# Point mutants of a minibinder against a DUF424 family protein

The target was a DUF424 family protein from a Candidatus Woesearchaeota archaeon.

Target sequence: MIVKEHRHPDGKIVLAVCDSDLVGKKFEEGDKQLNLASSFYKGSEQEDLTVGDMMRNSDSVSIVGPKAIQLGLNEGIIEQESILTIAGIPYATTPLEKDI

Starting minibinder sequence: SKKKFLKKILKYSKSFLQMLLTNYFIIYGGDEEDAKKFLSKQDENTLKKMAAAFINDDEKEIKKIKKKFKKFLKKR

Co-folded model of the target and the binder:
């Protein structure tokens, strides 16, 4: 998966996660888009276990693609109810509750 | 006894609210720089209201936010 950490100076993190085969593409449906060519998703390849750890350390996630979404579900980061679709592509964008 | 994201939003800095909201706006058009530019023009109270609207899935407020952002995109 392609992952980008958007790190704020105060230590908070917004994580962008996208299936590797979707990065660089753009999908449109109605007045909505998934612009995966955006620099927001221009990250690096990471293994699933590493991505799971990165998600748990984040304050917000933006997750795009069937593989990335399944990892988010398996890790308990997102719930089925949070999953939306654009042009048949599943995605979820949600803040996370950091315990503590 | 649900999640307390709204209380957390009140404590977020202006610059983190902008970062948090960036991808919510990319969904409605443009790229990361377009969203950042639009968000840089919004005061802190407005950013808090927008974050609350997206997190609560407030359809009425989201419709207003979307219209404003679409207008900004046409004028950029």
């Amino acid at each position: 998966m392609i992952v980008k950490e958007h790190r704020h100076p105060d230590g908070k993190i917004v994580l962008a996660v996208c299936d590797s085969d979707l990065v660089g593409k753009k999908f449109e449906e109605g007045d909505k888009q998934l612009n995966l060519a955006s620099s927001f998703y221009k990250g690096s390849e990471q293994e699933d276990l590493t991505v799971g750890d990165m998600m748990r350390n984040s304050d917000s996630v933006s997750i795009v693609g069937p593989k990335a979404i399944q990892l988010g579900l398996n890790e308990g980061i997102i719930e089925q109810e949070s999953i939306l679709t654009i042009a048949g592509i599943p995605y979820a964008t949600t803040p996370l509750e950091k315990d503590i | 006894s649900k999640k307390k994201f709204l209380k957390k939003i009140l404590k977020y800095s202006k610059s983190f609210l902008q970062m948090l909201l960036t991808n919510y706006f990319i969904i409605y058009g443009g790229d990361e720089e377009d969203a950042k530019k639009f968000l840089s023009k919004q005061d802190e109270n407005t950013l808090k209201k927008m974050a609350a609207a997206f997190i609560n899935d407030d359809e009425k407020e989201i419709k207003k936010i979307k219209k404003k952002f679409k207008k900004f995109l046409k004028k950029r």

All structures and binding outcomes below were computed, and none was measured in the laboratory.

## 1. K3E

K3E left predicted binding essentially unchanged. Neither lysine nor glutamate at this position in the binder's first helix made steady contact with the target, which probably explains why the charge reversal was tolerated. The backbone of binder Ser1 gained a hydrogen bond to target Glu97, but the starting design remained the parent sequence.

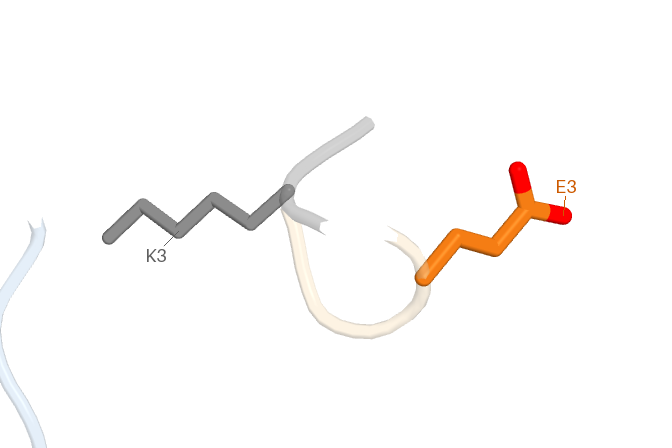
K3E, with the old binder laid onto the new pose and no target residue near enough to draw; close-ups show the old side chain in gray, the new one in orange and target residues in blue. Throughout, dashed lines are the polar contacts of just the one model drawn; the discussion ignores those that don't recur across predictions.

## 2. E32I

With E32I, the modelled interaction became much weaker. Glu32, in the binder's third helix, had hydrogen-bonded to target Ser39 and the Phe40 backbone, packed against Phe40, and bonded to Ser38 through its own backbone. Ile32 only grazed Ser39. A hydrocarbon side chain cannot form hydrogen bonds, which likely accounts for the loss, and new contacts near target Leu96 and Glu97 did not compensate.

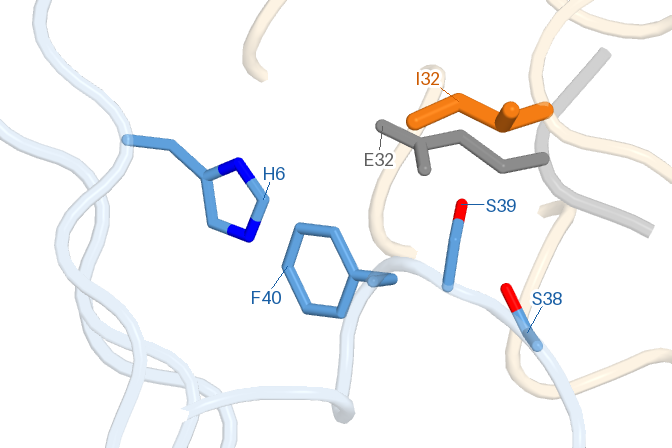
E32I beside target Ser38, Ser39 and Phe40.

## 3. G29E

G29E was also predicted to weaken binding sharply. Both residues at this binder loop position merely brushed target Gln33, so direct contacts do not explain the result. Nearby, binder Gly30 lost its backbone hydrogen bond to target Asn35, and binder Ile27 no longer packed against target Lys32. The loop may need a backbone conformation that glycine adopts more readily.

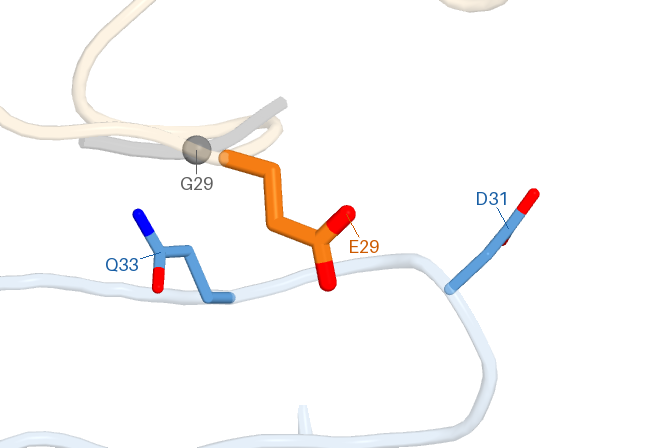
G29E near target Asp31 and Gln33.

## 4. F16L

The F16L mutant was expected to be a far weaker binder. Phe16, in the binder's second helix, had packed against target His8, Lys12 and Val14, with a backbone hydrogen bond to His8. The mutant adopted a different pose, in which Leu16 lay against target Pro95. The broad aromatic ring may therefore help to hold the helix in place on the target's strands.

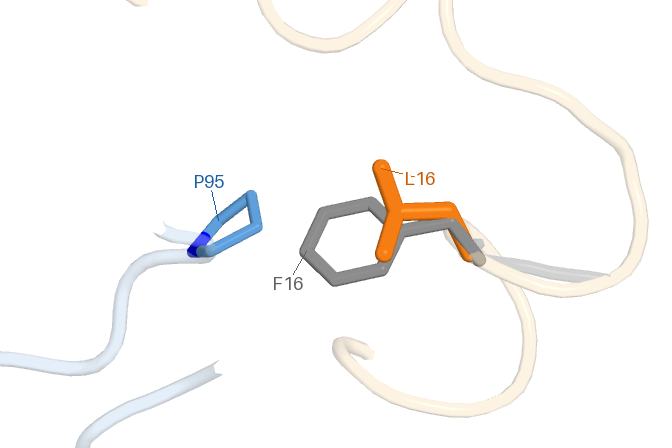
F16L with target Pro95, the old binder laid onto the new pose.

## 5. N23Q

N23Q weakened the modelled interaction. Asn23, in the binder's second helix, had hydrogen-bonded to target Tyr41, Ser62 and Thr93 while packing against Phe40 and Ser62. Gln23 packed against Phe40 and Thr93 but bonded to Ser60 instead. The amide was retained, so the extra methylene probably carried it out of reach of its original partners.

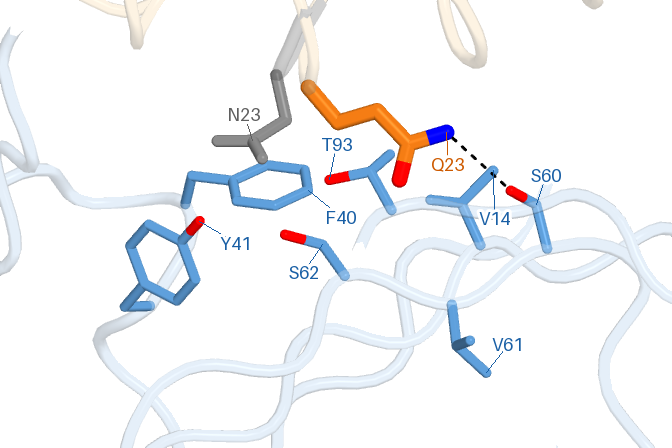
N23Q among target Phe40, Tyr41, Ser60, Ser62 and Thr93.

## 6. N23M

Predicted binding likewise fell with N23M. Binder Met23 packed widely, against target Phe40, Ser60, Ser62, Thr93 and Thr94, but made none of the asparagine's hydrogen bonds. Binder Gly30 also lost its backbone bond to target Gln33. Added packing apparently could not replace a well-placed polar group at this hydroxyl-rich site.

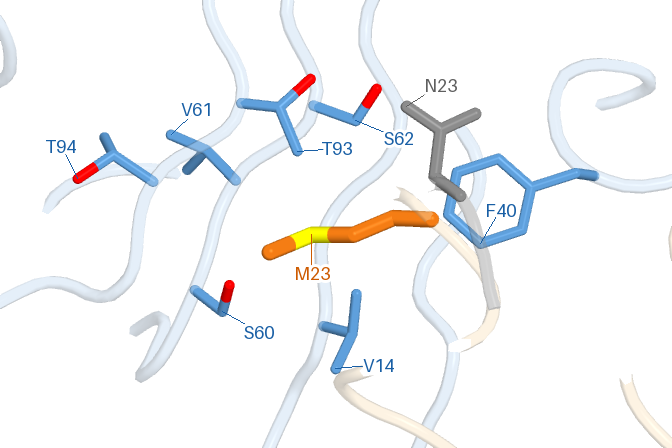
N23M among target Phe40, Ser60, Ser62, Thr93 and Thr94.

## 7. F5W

F5W was predicted to weaken binding. In the binder's first helix, tryptophan lay against the same target residues as phenylalanine had, namely Pro95, Leu96 and Glu97. The contacts thus offer no explanation, although the larger, rigid indole may fit less comfortably against this stretch near the target's C-terminus.

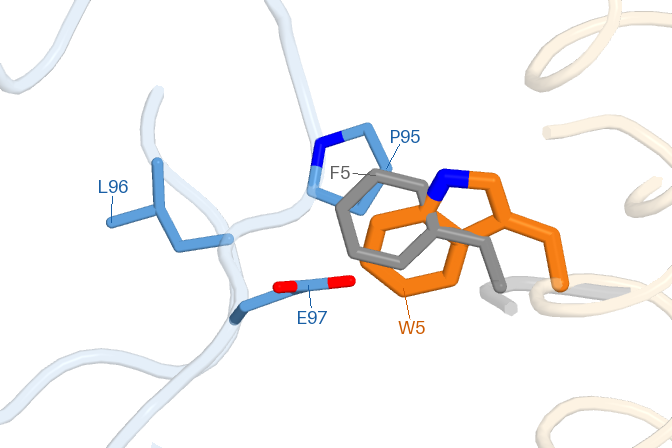
F5W against target Pro95, Leu96 and Glu97.

## 8. D31K

D31K gave a design expected to bind more weakly. Binder Asp31, in the loop before the third helix, had only lightly touched target Asn35 and Ser38, and the lysine made no steady contact. Farther away, binder Asn23 lost its hydrogen bonds to target Tyr41 and Thr93, while binder Lys8 and Tyr24 gained bonds to the target backbone. The effect was probably indirect, through a shift in how the binder sat.

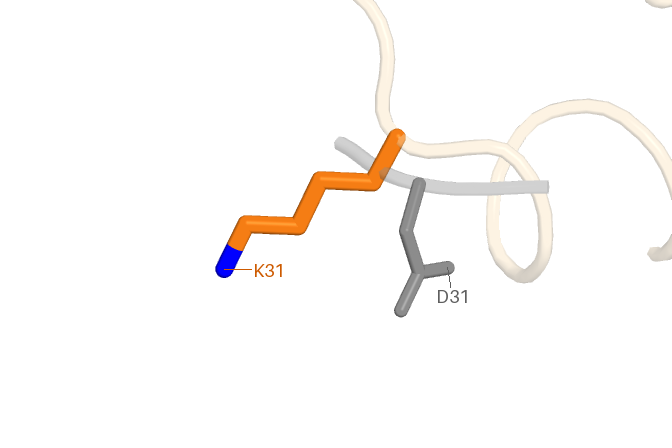
D31K, with the old binder laid onto the new pose and no target residue close enough to draw.

## 9. M19L

The modelled interaction grew stronger with M19L. Met19, in the binder's second helix, had packed against target His6, Arg7, His8 and Val14, and leucine kept all of these but Arg7. Since no contact was added, the gain may reflect a snugger fit of the shorter, less flexible side chain against the strand surface. This mutant became the parent sequence.

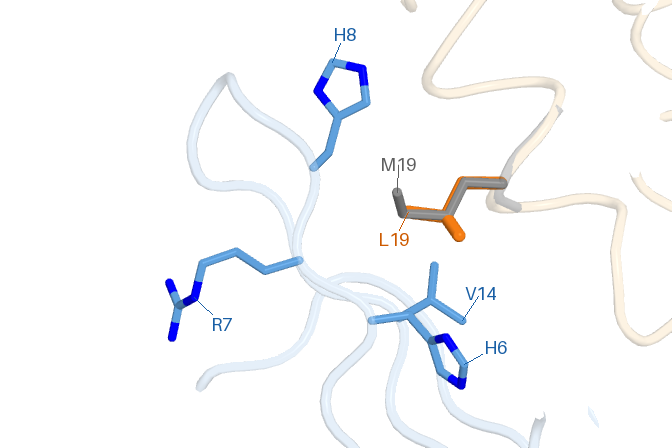
M19L against target His6, Arg7, His8 and Val14.

## 10. E32K

E32K, made on the M19L parent sequence, was predicted to weaken binding greatly. Binder Glu32 had engaged target Ser38, Ser39 and Phe40, whereas the mutant could not be placed on the target with confidence, so its contacts cannot be interpreted. Together with E32I, this suggested a need for a hydrogen-bond acceptor at the start of the target's short Ser39–Tyr41 helix.

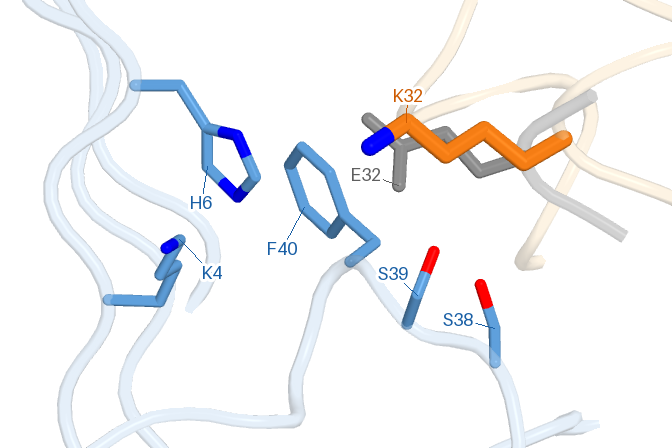
E32K near target Lys4, His6, Ser38, Ser39 and Phe40.

## 11. K66L

The K66L mutant was expected to be a much weaker binder. Lys66, in the binder's fifth helix, had formed a salt bridge with Asp31 in a target loop, and leucine made no steady contact. Binder Ile27 also lost its packing against target Lys32. The charge pair probably helps to secure this edge of the interface.

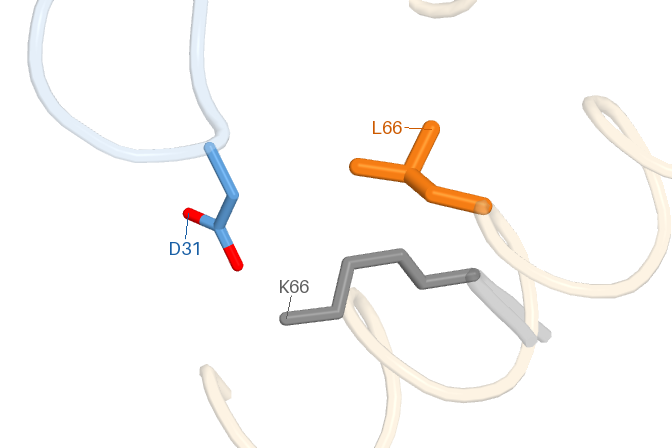
K66L near target Asp31.

## 12. F5M

F5M was predicted to strengthen binding. Binder Met5 packed against target Pro95, Leu96 and Glu97, just as phenylalanine had, so the contacts alone do not account for the gain. A slender, flexible side chain may follow this surface better than a ring, which would also fit the result with tryptophan. The parent sequence now carried M19L + F5M.

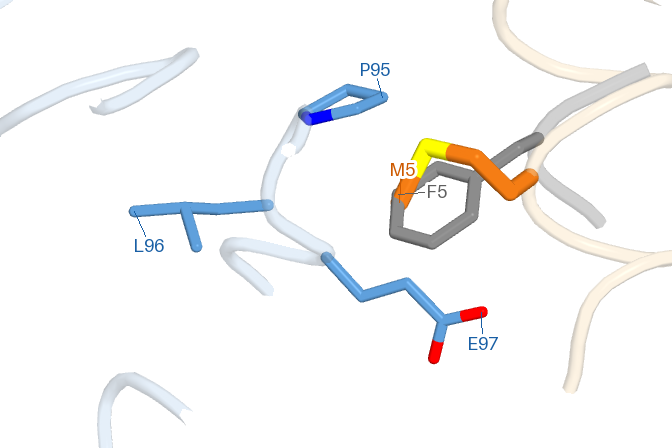
F5M against target Pro95, Leu96 and Glu97.

## 13. Y24I

Y24I made the modelled interaction far weaker. In the parent sequence, Tyr24 of the binder's second helix packed against target Thr93 and hydrogen-bonded to its backbone. Isoleucine kept only the packing, and binder Thr22, Asn23 and Ile27 lost packing against target Phe40, Ser62 and Lys32, respectively. Tyrosine's reach and hydroxyl may steady the helix along the target strand.

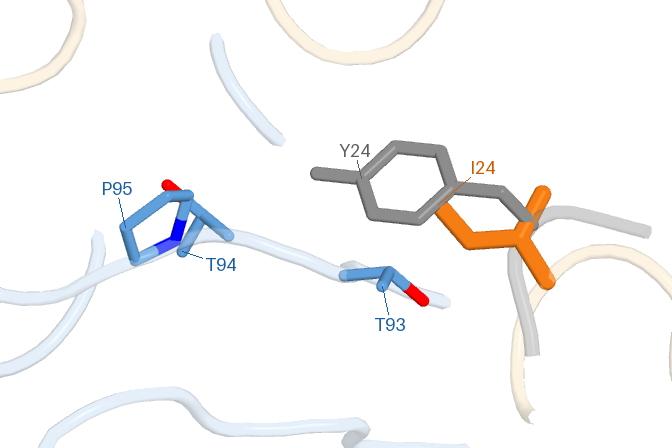
Y24I beside target Thr93, Thr94 and Pro95.

## 14. Y28A

A large drop in predicted binding followed Y28A. Tyr28, at the end of the binder's second helix, had rested against target Lys32, whereas alanine only grazed target Asp31. Binder Ile27 lost its contact with that lysine, and binder Lys66 and Lys70 lost their links to the aspartate. The ring likely supports this whole patch by lying against the lysine's aliphatic stem.

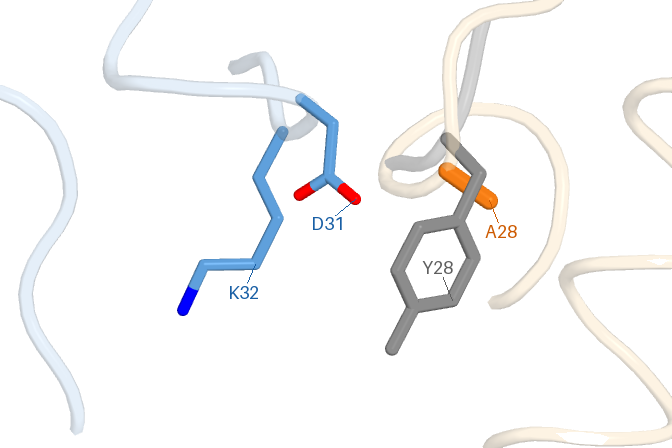
Y28A beside target Asp31 and Lys32.

## 15. I26V

Although chemically conservative, I26V was predicted to weaken binding substantially. In the binder's second helix, Val26 kept the backbone hydrogen bond to target Gln33 but lost isoleucine's packing against target Phe40, as did binder Thr22. A new salt bridge from binder Lys70 to target Asp31 did not make up for this. Isoleucine's extra carbon appears necessary to reach the ring.

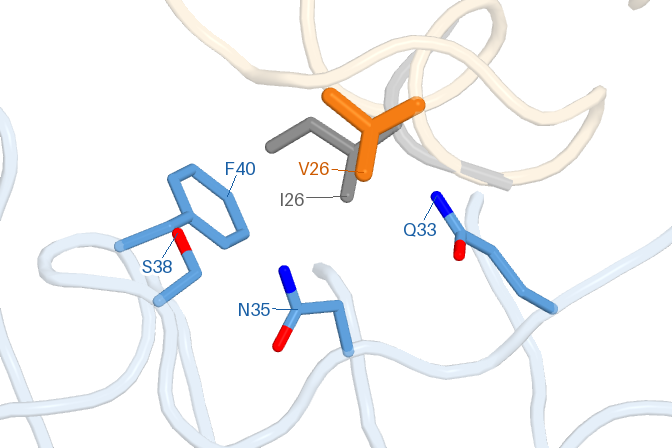
I26V near target Gln33, Asn35, Ser38 and Phe40.

## 16. D43S

D43S had no appreciable effect on the modelled interaction. Neither aspartate nor serine at this binder loop position made steady contact with the target, so the lost charge probably mattered little. The mutation was not carried forward.

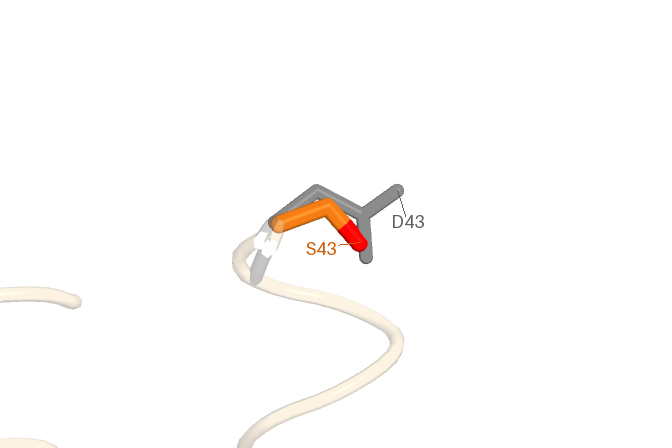
D43S, with no target residue close enough to draw.

## 17. E59Q

The E59Q mutant was expected to bind about as well as the parent sequence, which was retained. This position in the binder's fifth helix had no lasting target contact with either side chain, consistent with its tolerance of a neutral amide in place of the acid.

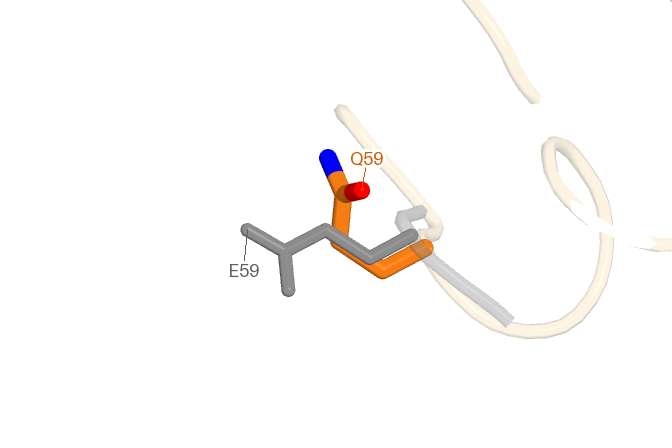
E59Q, with no target residue within drawing range.

## 18. N23L

With N23L, predicted binding was much weaker. Binder Leu23 packed against target Val14, Phe40 and Ser62 but could not make the asparagine's hydrogen bonds to Tyr41, Ser62 and Thr93. Binder Met5, Gly30 and Lys70 also lost contacts. With the glutamine and methionine mutants, this suggested that the site requires both the polarity and the short reach of asparagine.

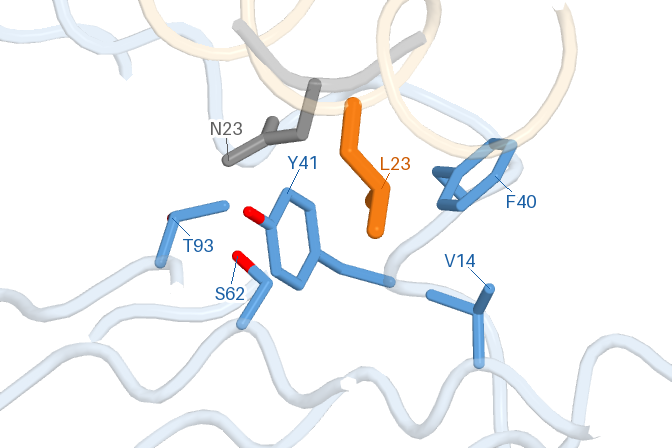
N23L among target Val14, Phe40, Tyr41, Ser62 and Thr93.

## Resulting design and target preferences

The best design carried F5M + M19L and was expected to be a far stronger binder than the starting design, with a confidently predicted interface.

Final sequence: SKKKMLKKILKYSKSFLQLLLTNYFIIYGGDEEDAKKFLSKQDENTLKKMAAAFINDDEKEIKKIKKKFKKFLKKR

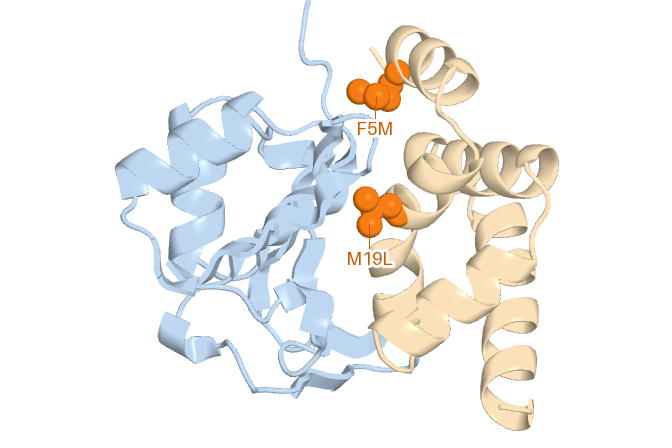
The final complex, with the target in pale blue, the binder in pale orange and the side chains changed by F5M + M19L as orange spheres.

The binder's second helix carried most of the modelled interface. The predictions favored an aromatic Phe16 and a compact aliphatic Leu19 against the target strands bearing His8 and Val14, and Ile26 long enough to reach target Phe40. They also favored Tyr24 against target Thr93 and Tyr28 against target Lys32. In the first helix, flexible Met5 suited target Pro95–Glu97 better than either aromatic residue.

At the polar sites, the predictions favored binder Asn23 for target Tyr41, Ser62 and Thr93, an acidic Glu32 for target Ser39 and the Phe40 backbone, and a positive Lys66 opposite target Asp31. Binder Gly29 and Asp31 were best retained despite their slight direct contact.

The predictions argued against replacing these polar partners with hydrophobic residues, lengthening binder Asn23, reversing the charge at binder positions 31 or 32, and shrinking the side chains at 16, 24, 26 or 28. The mutations tried at binder positions 3, 43 and 59, which lacked steady target contact, made little predicted difference.